The target was a right-handed beta helix domain-containing protein from Pseudomonadota.

Target sequence: MLAAALFLHMGTAQARELVCVGYLGEVRLDDNLVVPEGETCVLDGTVIRGNVAVERGATLEARGARIAGNLNAERAEGVRLVADTDVRGNVRIRRSWAADVIDAGIAGNLQLEDNRGALRIGRNEVAGNVQAVGNRGGLRIYRNRIDGNLQCGNNRPWPDGGGNRVRGNQEGQCRRM

Starting minibinder sequence: MKILKEELLKKAENHSVWYIKFIEDGKEKEEVEIKDKKGNVVVEMPKYVAGINLLPLMKQLGV

Computed backbone of the complex, before any changes:
Amino acid sequence: MLAAALFLHMGTAQARELVCVGYLGEVRLDDNLVVPEGETCVLDGTVIRGNVAVERGATLEARGARIAGNLNAERAEGVRLVADTDVRGNVRIRRSWAADVIDAGIAGNLQLEDNRGALRIGRNEVAGNVQAVGNRGGLRIYRNRIDGNLQCGNNRPWPDGGGNRVRGNQEGQCRRM
Amino acid sequence: MKILKEELLKKAENHSVWYIKFIEDGKEKEEVEIKDKKGNVVVEMPKYVAGINLLPLMKQLGV
């Protein structure tokens, strides 16, 4: 009884999950967003107040979007956060193919783990840490402003880039970026 | 690419919901679109996704 009541209360306070396949323009949605397995979602000026999940084989392109929650991609085909897209939470891209995070803002951390395609991280403002570990498709990190640390380990080939302004420490493979 | 049918499904004060049937890459496709007052497409999705999303989206957009 208490457990059921707690679940109902949490359900009514929690954002719903909206499936994105296709295009969302300048609308303001209170939902969490999921890009389901193998599908493609485009956000163009879209405001999402919840979290965004990018599932296996899925592709997300966010242009000028505002995401209030976290963005998580696992085994995704592609993630593009571009053209002044802003994420207020963390961005975690793990075991995925390719990603571009270019001309974007991230208020939390940016974590790139065990990815196999090209990763291009450029001209961003990241208030937290940038962490890149175990990536295998080529990692470029250039001209970012990072308020936390920039930490790179076990990436192959060796990461490329430069012109970053890091308030915290630059560690590992990215010491001289 | 080539529009075969365009049908208004519902209209509200600030948004309208449309069904579109068209040909792209030699195949017929069906989509549901939501437009704002200015006629801009603000939601575009395949018909099968509309079966999942349309009612929640309409509710949030006041359609």
């Amino acid at each position: 009884m208490l457990a059921a009541a707690l679940f109902l209360h949490m359900g009514t306070a929690q954002a719903r999950e909206l499936v994105c396949v296709g295009y969302l323009g300048e609308v303001r949605l209170d939902d969490n967003l999921v890009v389901p397995e193998g599908e493609t979602c485009v956000l163009d000026g879209t405001v999402i107040r919840g979290n965004v999940a990018v599932e296996r084989g899925a592709t997300l392109e966010a242009r000028g979007a505002r995401i209030a929650g976290n963005l998580n991609a696992e085994r995704a085909e592609g993630v593009r956060l571009v053209a002044d897209t802003d994420v207020r939470g963390n961005v975690r891209i793990r075991r995925s193919w390719a990603a571009d995070v270019i001309d974007a803002g991230i208020a939390g951390n940016l974590q790139l783990e065990d990815n196999r395609g090209a990763l291009r991280i450029g001209r961003n403002e990241v208030a937290g840490n940038v962490q890149a570990v175990g990536n295998r498709g080529g990692l470029r990190i250039y001209r970012n402003r990072i308020d936390g640390n920039l930490q790179c380990g076990n990436n192959r080939p060796w990461p490329d880039g430069g012109g970053n302004r890091v308030r915290g420490n630059q560690e590992g493979q990215c010491r001289r970026m | 690419m080539k529009i075969l049918k365009e049908e208004l499904l519902k209209k509200a004060e600030n948004h309208s919901v449309w069904y579109i049937k068209f040909i792209e890459d030699g195949k017929e496709k069906e989509e549901v679109e939501i437009k704002d007052k200015k006629g801009n497409v603000v939601v575009e999705m395949p018909k099968y996704v509309a079966g999942i999303n349309l009612l929640p989206l309409m509710k949030q957009l006041g359609v």

All structures and binding effects described here were computed, and would need confirming by experiment.

Step 1 combined V43I, V49A and N53H. In the starting binder, the first baseline, Val43 rested on target Leu24 and Val49 on target Val21, while Asn53 met target Leu18 and Val19 and hydrogen-bonded to the latter's backbone. With these substitutions applied, predicted binding stayed about flat, and the baseline was kept. The binder sat differently, with Ile43 against target Leu18 and Leu29 and Ala49 grazing target Glu26. Its His53 lay against target Tyr23, Leu24 and Val27 and hydrogen-bonded to the Gly25 backbone.

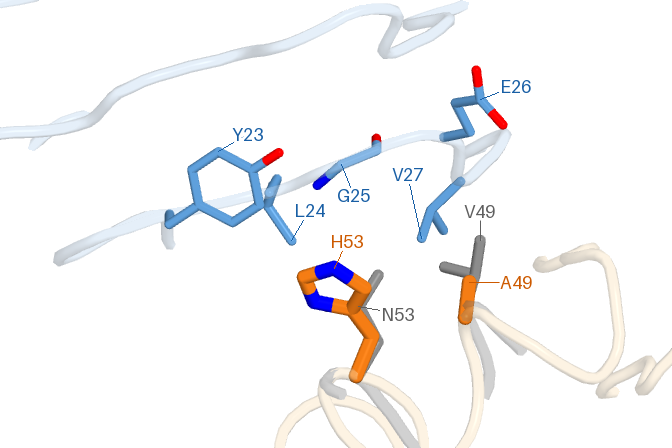
N53H and V49A with the old binder overlaid on the new pose, showing old side chains in gray, new ones in orange and target Tyr23 to Val27 in blue. In every panel, a dashed line is a polar contact in that particular model; a bond that most other predictions lack is treated as absent in the text.

Step 2 joined N53H to Y48K and L55K. Binder Tyr48 had hydrogen-bonded to target Glu39, whereas Leu55 had no regular partner. This variant's modelled hold was essentially unchanged. Neither lysine made lasting contact, and the pose shifted to give His53 the same partners as in step 1, perhaps offsetting the lost bonds.

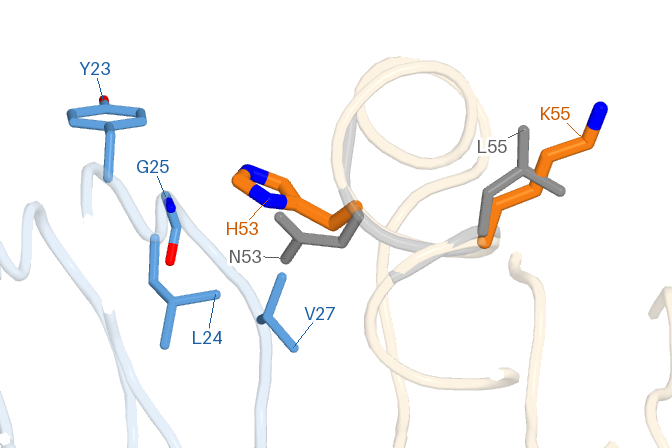
N53H and L55K with target Tyr23, Leu24, Gly25 and Val27, the old binder overlaid on the new pose.

Step 3 made Y48M and L57A, replacing the partner of target Glu39 and a leucine that lay against target Leu18 and Leu29. Carrying both, the binder was predicted to be far weaker than the baseline. It could not be placed reliably, possibly because alanine covered less hydrophobic surface and methionine lacked the tyrosine hydroxyl.

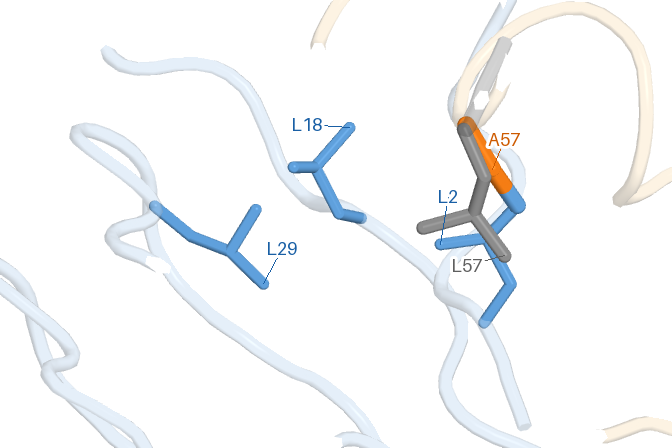
L57A with target Leu2, Leu18 and Leu29.

Step 4 paired N53H with K47L, at a binder position without steady target contact. The prediction pointed to little change in affinity. Leu47 stayed unengaged, and His53 again settled by target Tyr23 to Gly25 and Val27, suggesting that histidine encouraged this alternative pose.

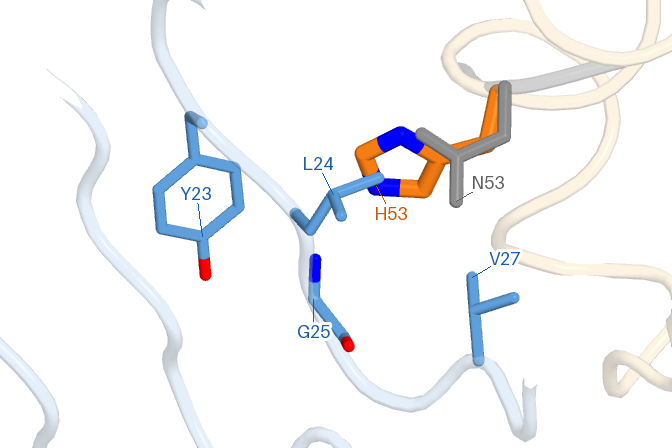
N53H with target Tyr23, Leu24, Gly25 and Val27, the old binder overlaid on the new pose.

Step 5 introduced V43A, Y48K and N53L, where the binder had touched target Leu24, Glu39, and Leu18 and Val19, respectively. Once they were applied, computed binding went down. Ala43 only brushed the target and Lys48 found no partner. Leu53 met target Val19 and Val21, and Leu57 reached target Leu24, but this apparently did not repay the lost packing and hydrogen bonds.

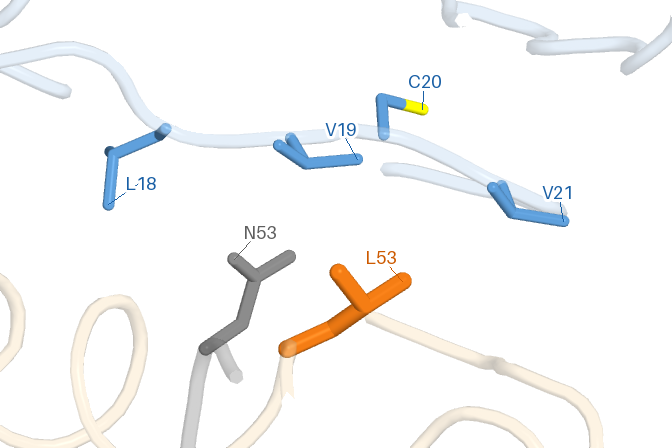
N53L with target Leu18 to Val21.

Step 6 made E44D, N53D and Q60N. Besides Asn53's bond to target Val19, this involved Glu44, which packed and paired backbones with target Tyr23, and Gln60, which touched target Leu29 and hydrogen-bonded to Asp31 and the Asp30 backbone. The variant's predicted hold was far weaker. No dependable pose emerged; shortened reach and added negative charge were plausible causes.

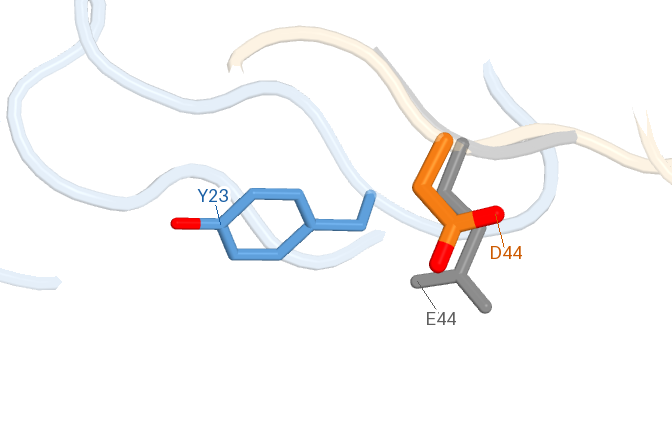
E44D with target Tyr23, overlaid on the baseline pose.

Step 7 combined V41F, V42N and M45K. Binder Val42 had paired backbones with target Gly25 and leaned on Val27, while Val41 and Met45 only grazed target Tyr23 and Val21. So altered, the binder was expected to be much weaker than the baseline. Its placement was uncertain, perhaps because asparagine suits a strand less well than valine.

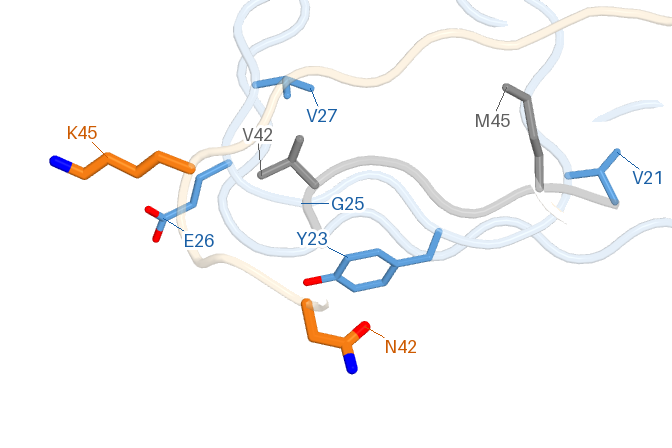
V42N and M45K with target Val21, Tyr23 and Gly25 to Val27, overlaid on the baseline pose.

Step 8 made V49L and Q60R, changing the binder's contacts with target Val21 and with Leu29 to Asp31. The calculation flagged a large loss of affinity. No convincing pose remained. Although arginine might have complemented the target's aspartates, either larger side chain may have fitted poorly.

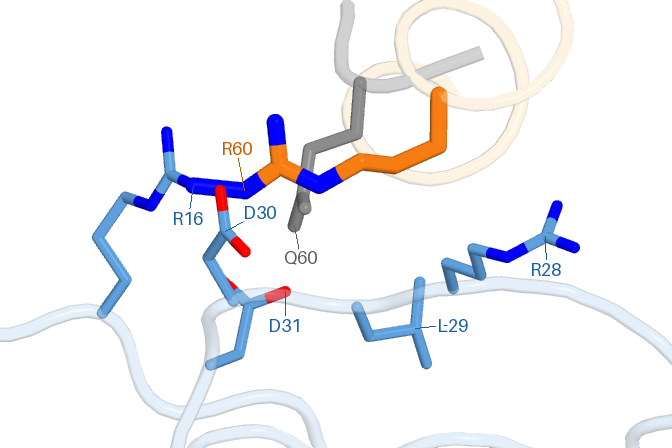
Q60R with target Arg16 and Arg28 to Asp31.

Step 9 brought together V42I, Q60L and L61Y. Binder Val42 and Leu61 had both rested on target Val27, and Gln60 had bonded to target Asp30 and Asp31. With these changes, predicted binding fell sharply. The complex was poorly defined; leucine could not supply glutamine's side-chain hydrogen bonds, and extra bulk may have crowded target Val27.

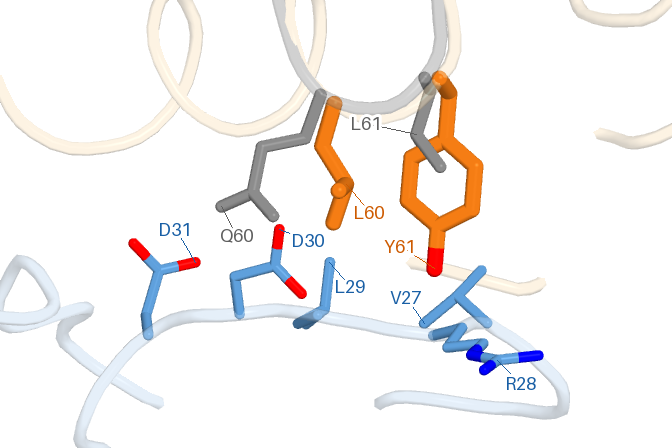
Q60L and L61Y with target Val27 to Asp31, overlaid on the baseline pose.

Step 10 made N53P and L61V, at the binder's contacts with target Leu18 and Val19 and with Val27. The variant's computed grip was far weaker. It found no clear position, conceivably because proline disturbed the helix or valine fell short of target Val27.

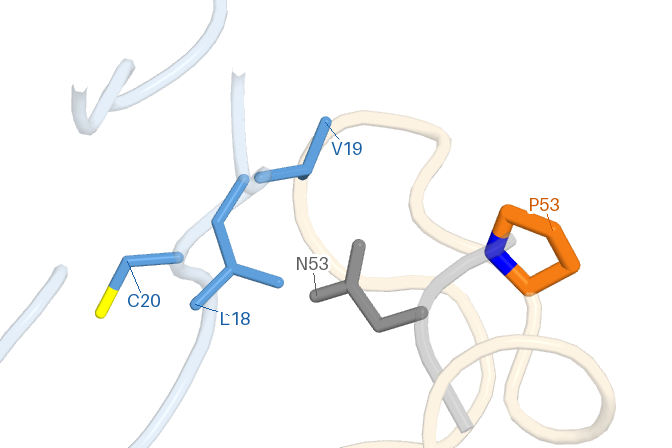
N53P with target Leu18 to Cys20, overlaid on the baseline pose.

Step 11 placed V42F, E44A and M45A in the binder strand that paired with target Gly25 and Tyr23 and passed Val21. Bearing them, the binder was modelled as far weaker than the baseline. No pose could be trusted. Backbone bonds need no particular side chain, but two alanines may have destabilized the strand presenting them.

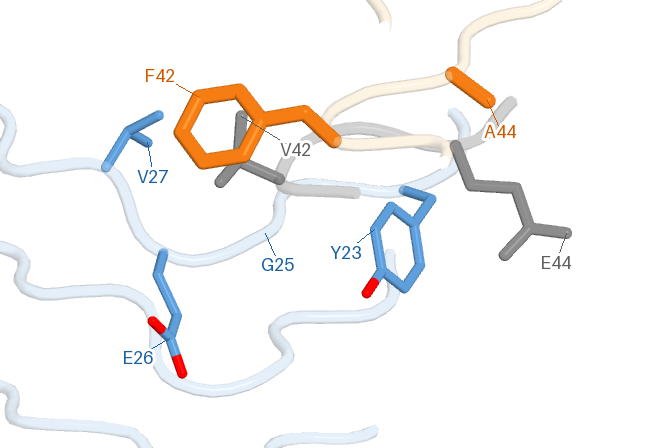
V42F and E44A with target Tyr23 and Gly25 to Val27.

Step 12 replaced the same residues, facing the same target stretch, through V42I, E44K and M45L. The prediction signalled a steep drop in affinity. Again the binder had no settled position. The charge reversal was the most drastic change, but its effect was not isolated.

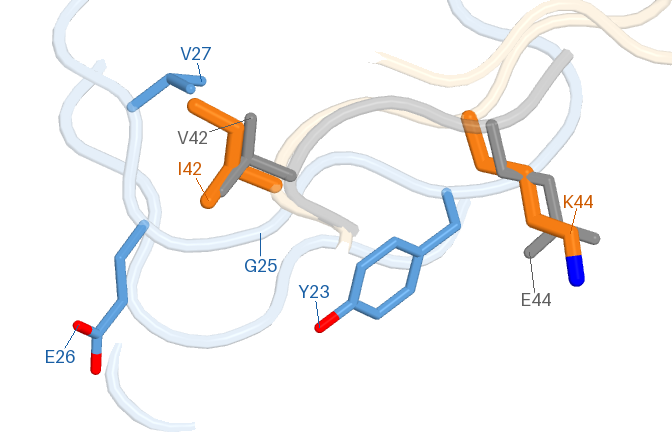
V42I and E44K with target Tyr23 and Gly25 to Val27, overlaid on the baseline pose.

Step 13 paired Y48H with Q60L, replacing the binder's hydrogen-bonding partners for target Glu39, Asp30 and Asp31. When both were applied, modelled binding dropped greatly. No reliable contacts could be read, though weakening two polar anchors together was a reasonable explanation.

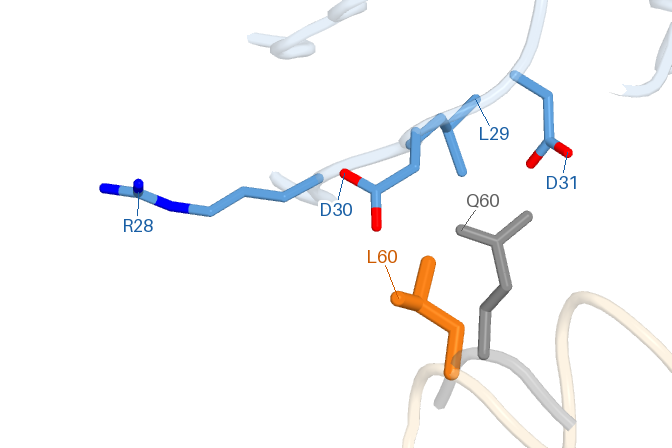
Q60L with target Arg28 to Asp31.

Step 14 combined V41I, N53D and L61K. The old residues had, in turn, grazed target Tyr23, engaged Leu18 and Val19, and covered Val27. This variant's predicted hold was much weaker. Its pose was unresolved, perhaps because two charges had been introduced opposite hydrophobic side chains.

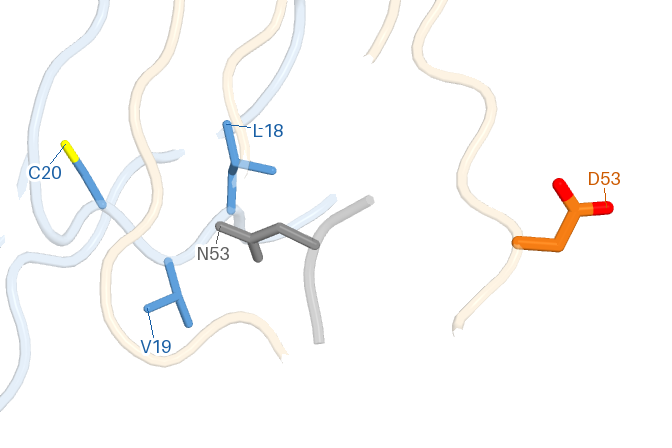
N53D with target Leu18 to Cys20, overlaid on the baseline pose.

Step 15 made E33Q and N53H. Binder Glu33 had no lasting target contact, while Asn53 engaged target Leu18 and Val19. Carrying this pair, the binder was predicted to be stronger, and it became the baseline. Gln33 stayed unengaged, and His53 lay on target Val19 without the former hydrogen bond. Binder Leu57 gained contact with target Leu24, and Gln60 with target Leu18, suggesting a better-seated helix. Since N53H had brought no gain in other company, histidine alone could not be credited.

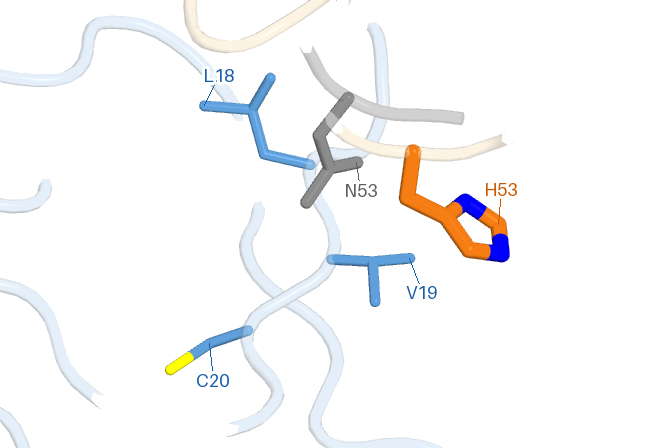
N53H with target Leu18 to Cys20.

Step 16 added V43A, Y48K and P56N to this baseline. The old residues had, respectively, rested on target Leu24, bonded to Glu39 and brushed Leu18. The calculation flagged a loss of affinity. Ala43 and Asn56 only skimmed the target, and Lys48 lacked a partner. The resemblance to step 5 implicated the shared V43A and Y48K, though Y48K had been tolerated in step 2's different pose.

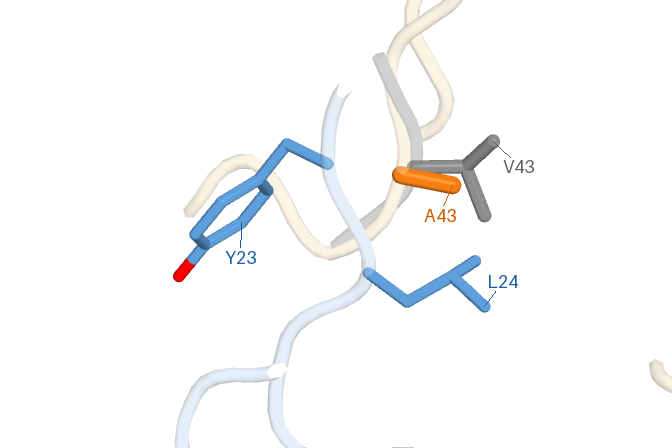
V43A with target Tyr23 and Leu24.

Step 17 combined I20K, V49A and I52K. Of the old residues, only Val49 had steadily touched the target, at Val21. With these applied, predicted binding went up, and the variant became the baseline. Ala49 still met target Val21, and neither lysine engaged. The contacts did not explain the gain, although a closer fit or a more polar binder surface might have contributed.

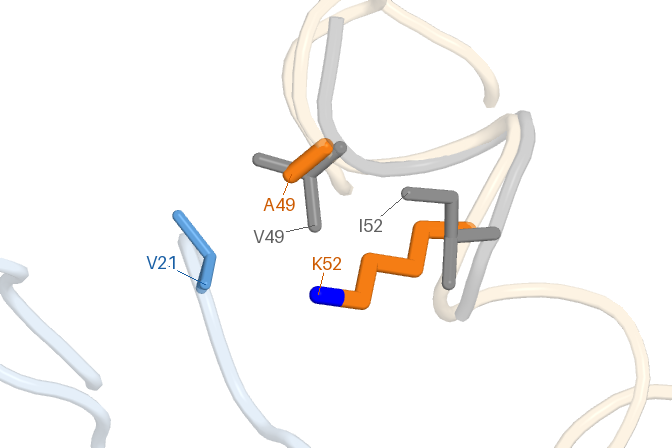
V49A and I52K with target Val21.

Step 18 made V42R, K59L and Q60G. Binder Val42 had engaged target Gly25 and Val27, Lys59 had no regular partner, and Gln60 reached target Leu18 and Leu29 to Asp31. The variant's modelled hold was far weaker. No credible pose survived, plausibly because glycine removed the glutamine's side chain while arginine put a charge beside target Val27.

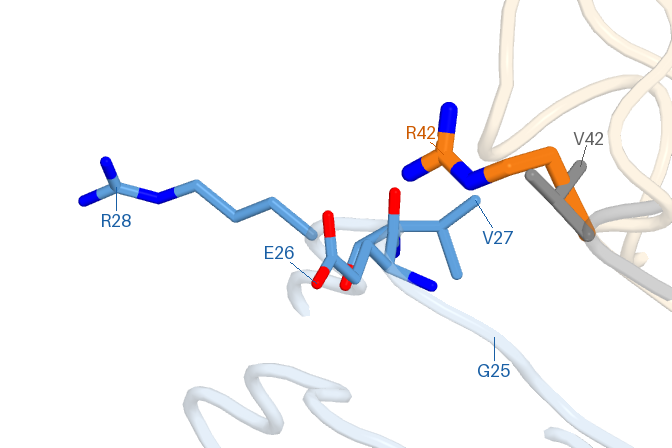
V42R with target Gly25 to Arg28, overlaid on the baseline pose.

Step 19 combined V42P, P56L and Q60E, altering those same Val42 and Gln60 contacts and a light touch on target Leu18. With them, the binder was expected to be far weaker than the baseline. Pro42 kept valine's contacts, and Leu56 grazed target Glu17 and Leu18. Glu60 retained target Leu29 and the Asp30 backbone bond but lost Leu18 and the Asp31 bond. Its charge lay close to both aspartates, making repulsion a likely contributor.

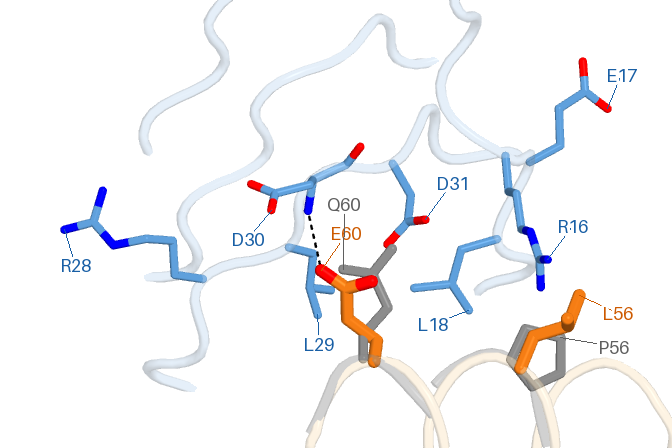
Q60E and P56L with target Arg16 to Leu18 and Arg28 to Asp31.

The best design came from step 17 and carried I20K, E33Q, V49A, I52K and N53H. It was predicted to bind far better than the start, through a confidently modelled interface.

Final sequence: MKILKEELLKKAENHSVWYKKFIEDGKEKEEVQIKDKKGNVVVEMPKYAAGKHLLPLMKQLGV

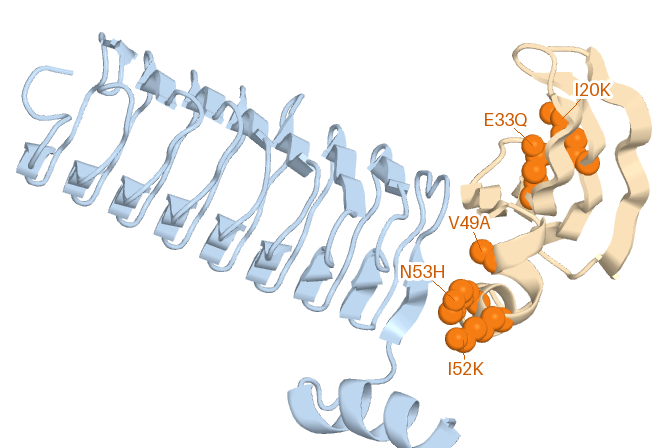
The final complex, with the target pale blue, the binder pale orange and side chains that differ from the start as orange spheres.

The predictions favored a binder that laid a strand and a helix against this target. In the strand, Val42 and Glu44 paired backbones with target Gly25 and Tyr23, while the compact hydrophobic side chains of Val42, Val43 and Pro46 covered target Val27, Leu24 and Val21. In the helix, a small Ala49 sufficed against target Val21, His53 lay on target Val19, and Leu57 and Leu61 supplied aliphatic bulk for target Leu18, Leu24, Leu29 and Val27. Neutral hydrogen-bond donors suited the acidic sites, with Tyr48 at target Glu39 and Gln60 at target Asp30 and Asp31.

The predictions also favored leaving binder Val42, Glu44, Met45, Leu57, Gln60 and Leu61 alone, since every variant altering one fared far worse, although always alongside other substitutions. They weighed against negative charge beside the target's aspartates, aspartate or proline at binder position 53, and V43A together with Y48K. The computed gains came from preserving the main contacts while changing positions 49 and 53 together with residues outside the interface.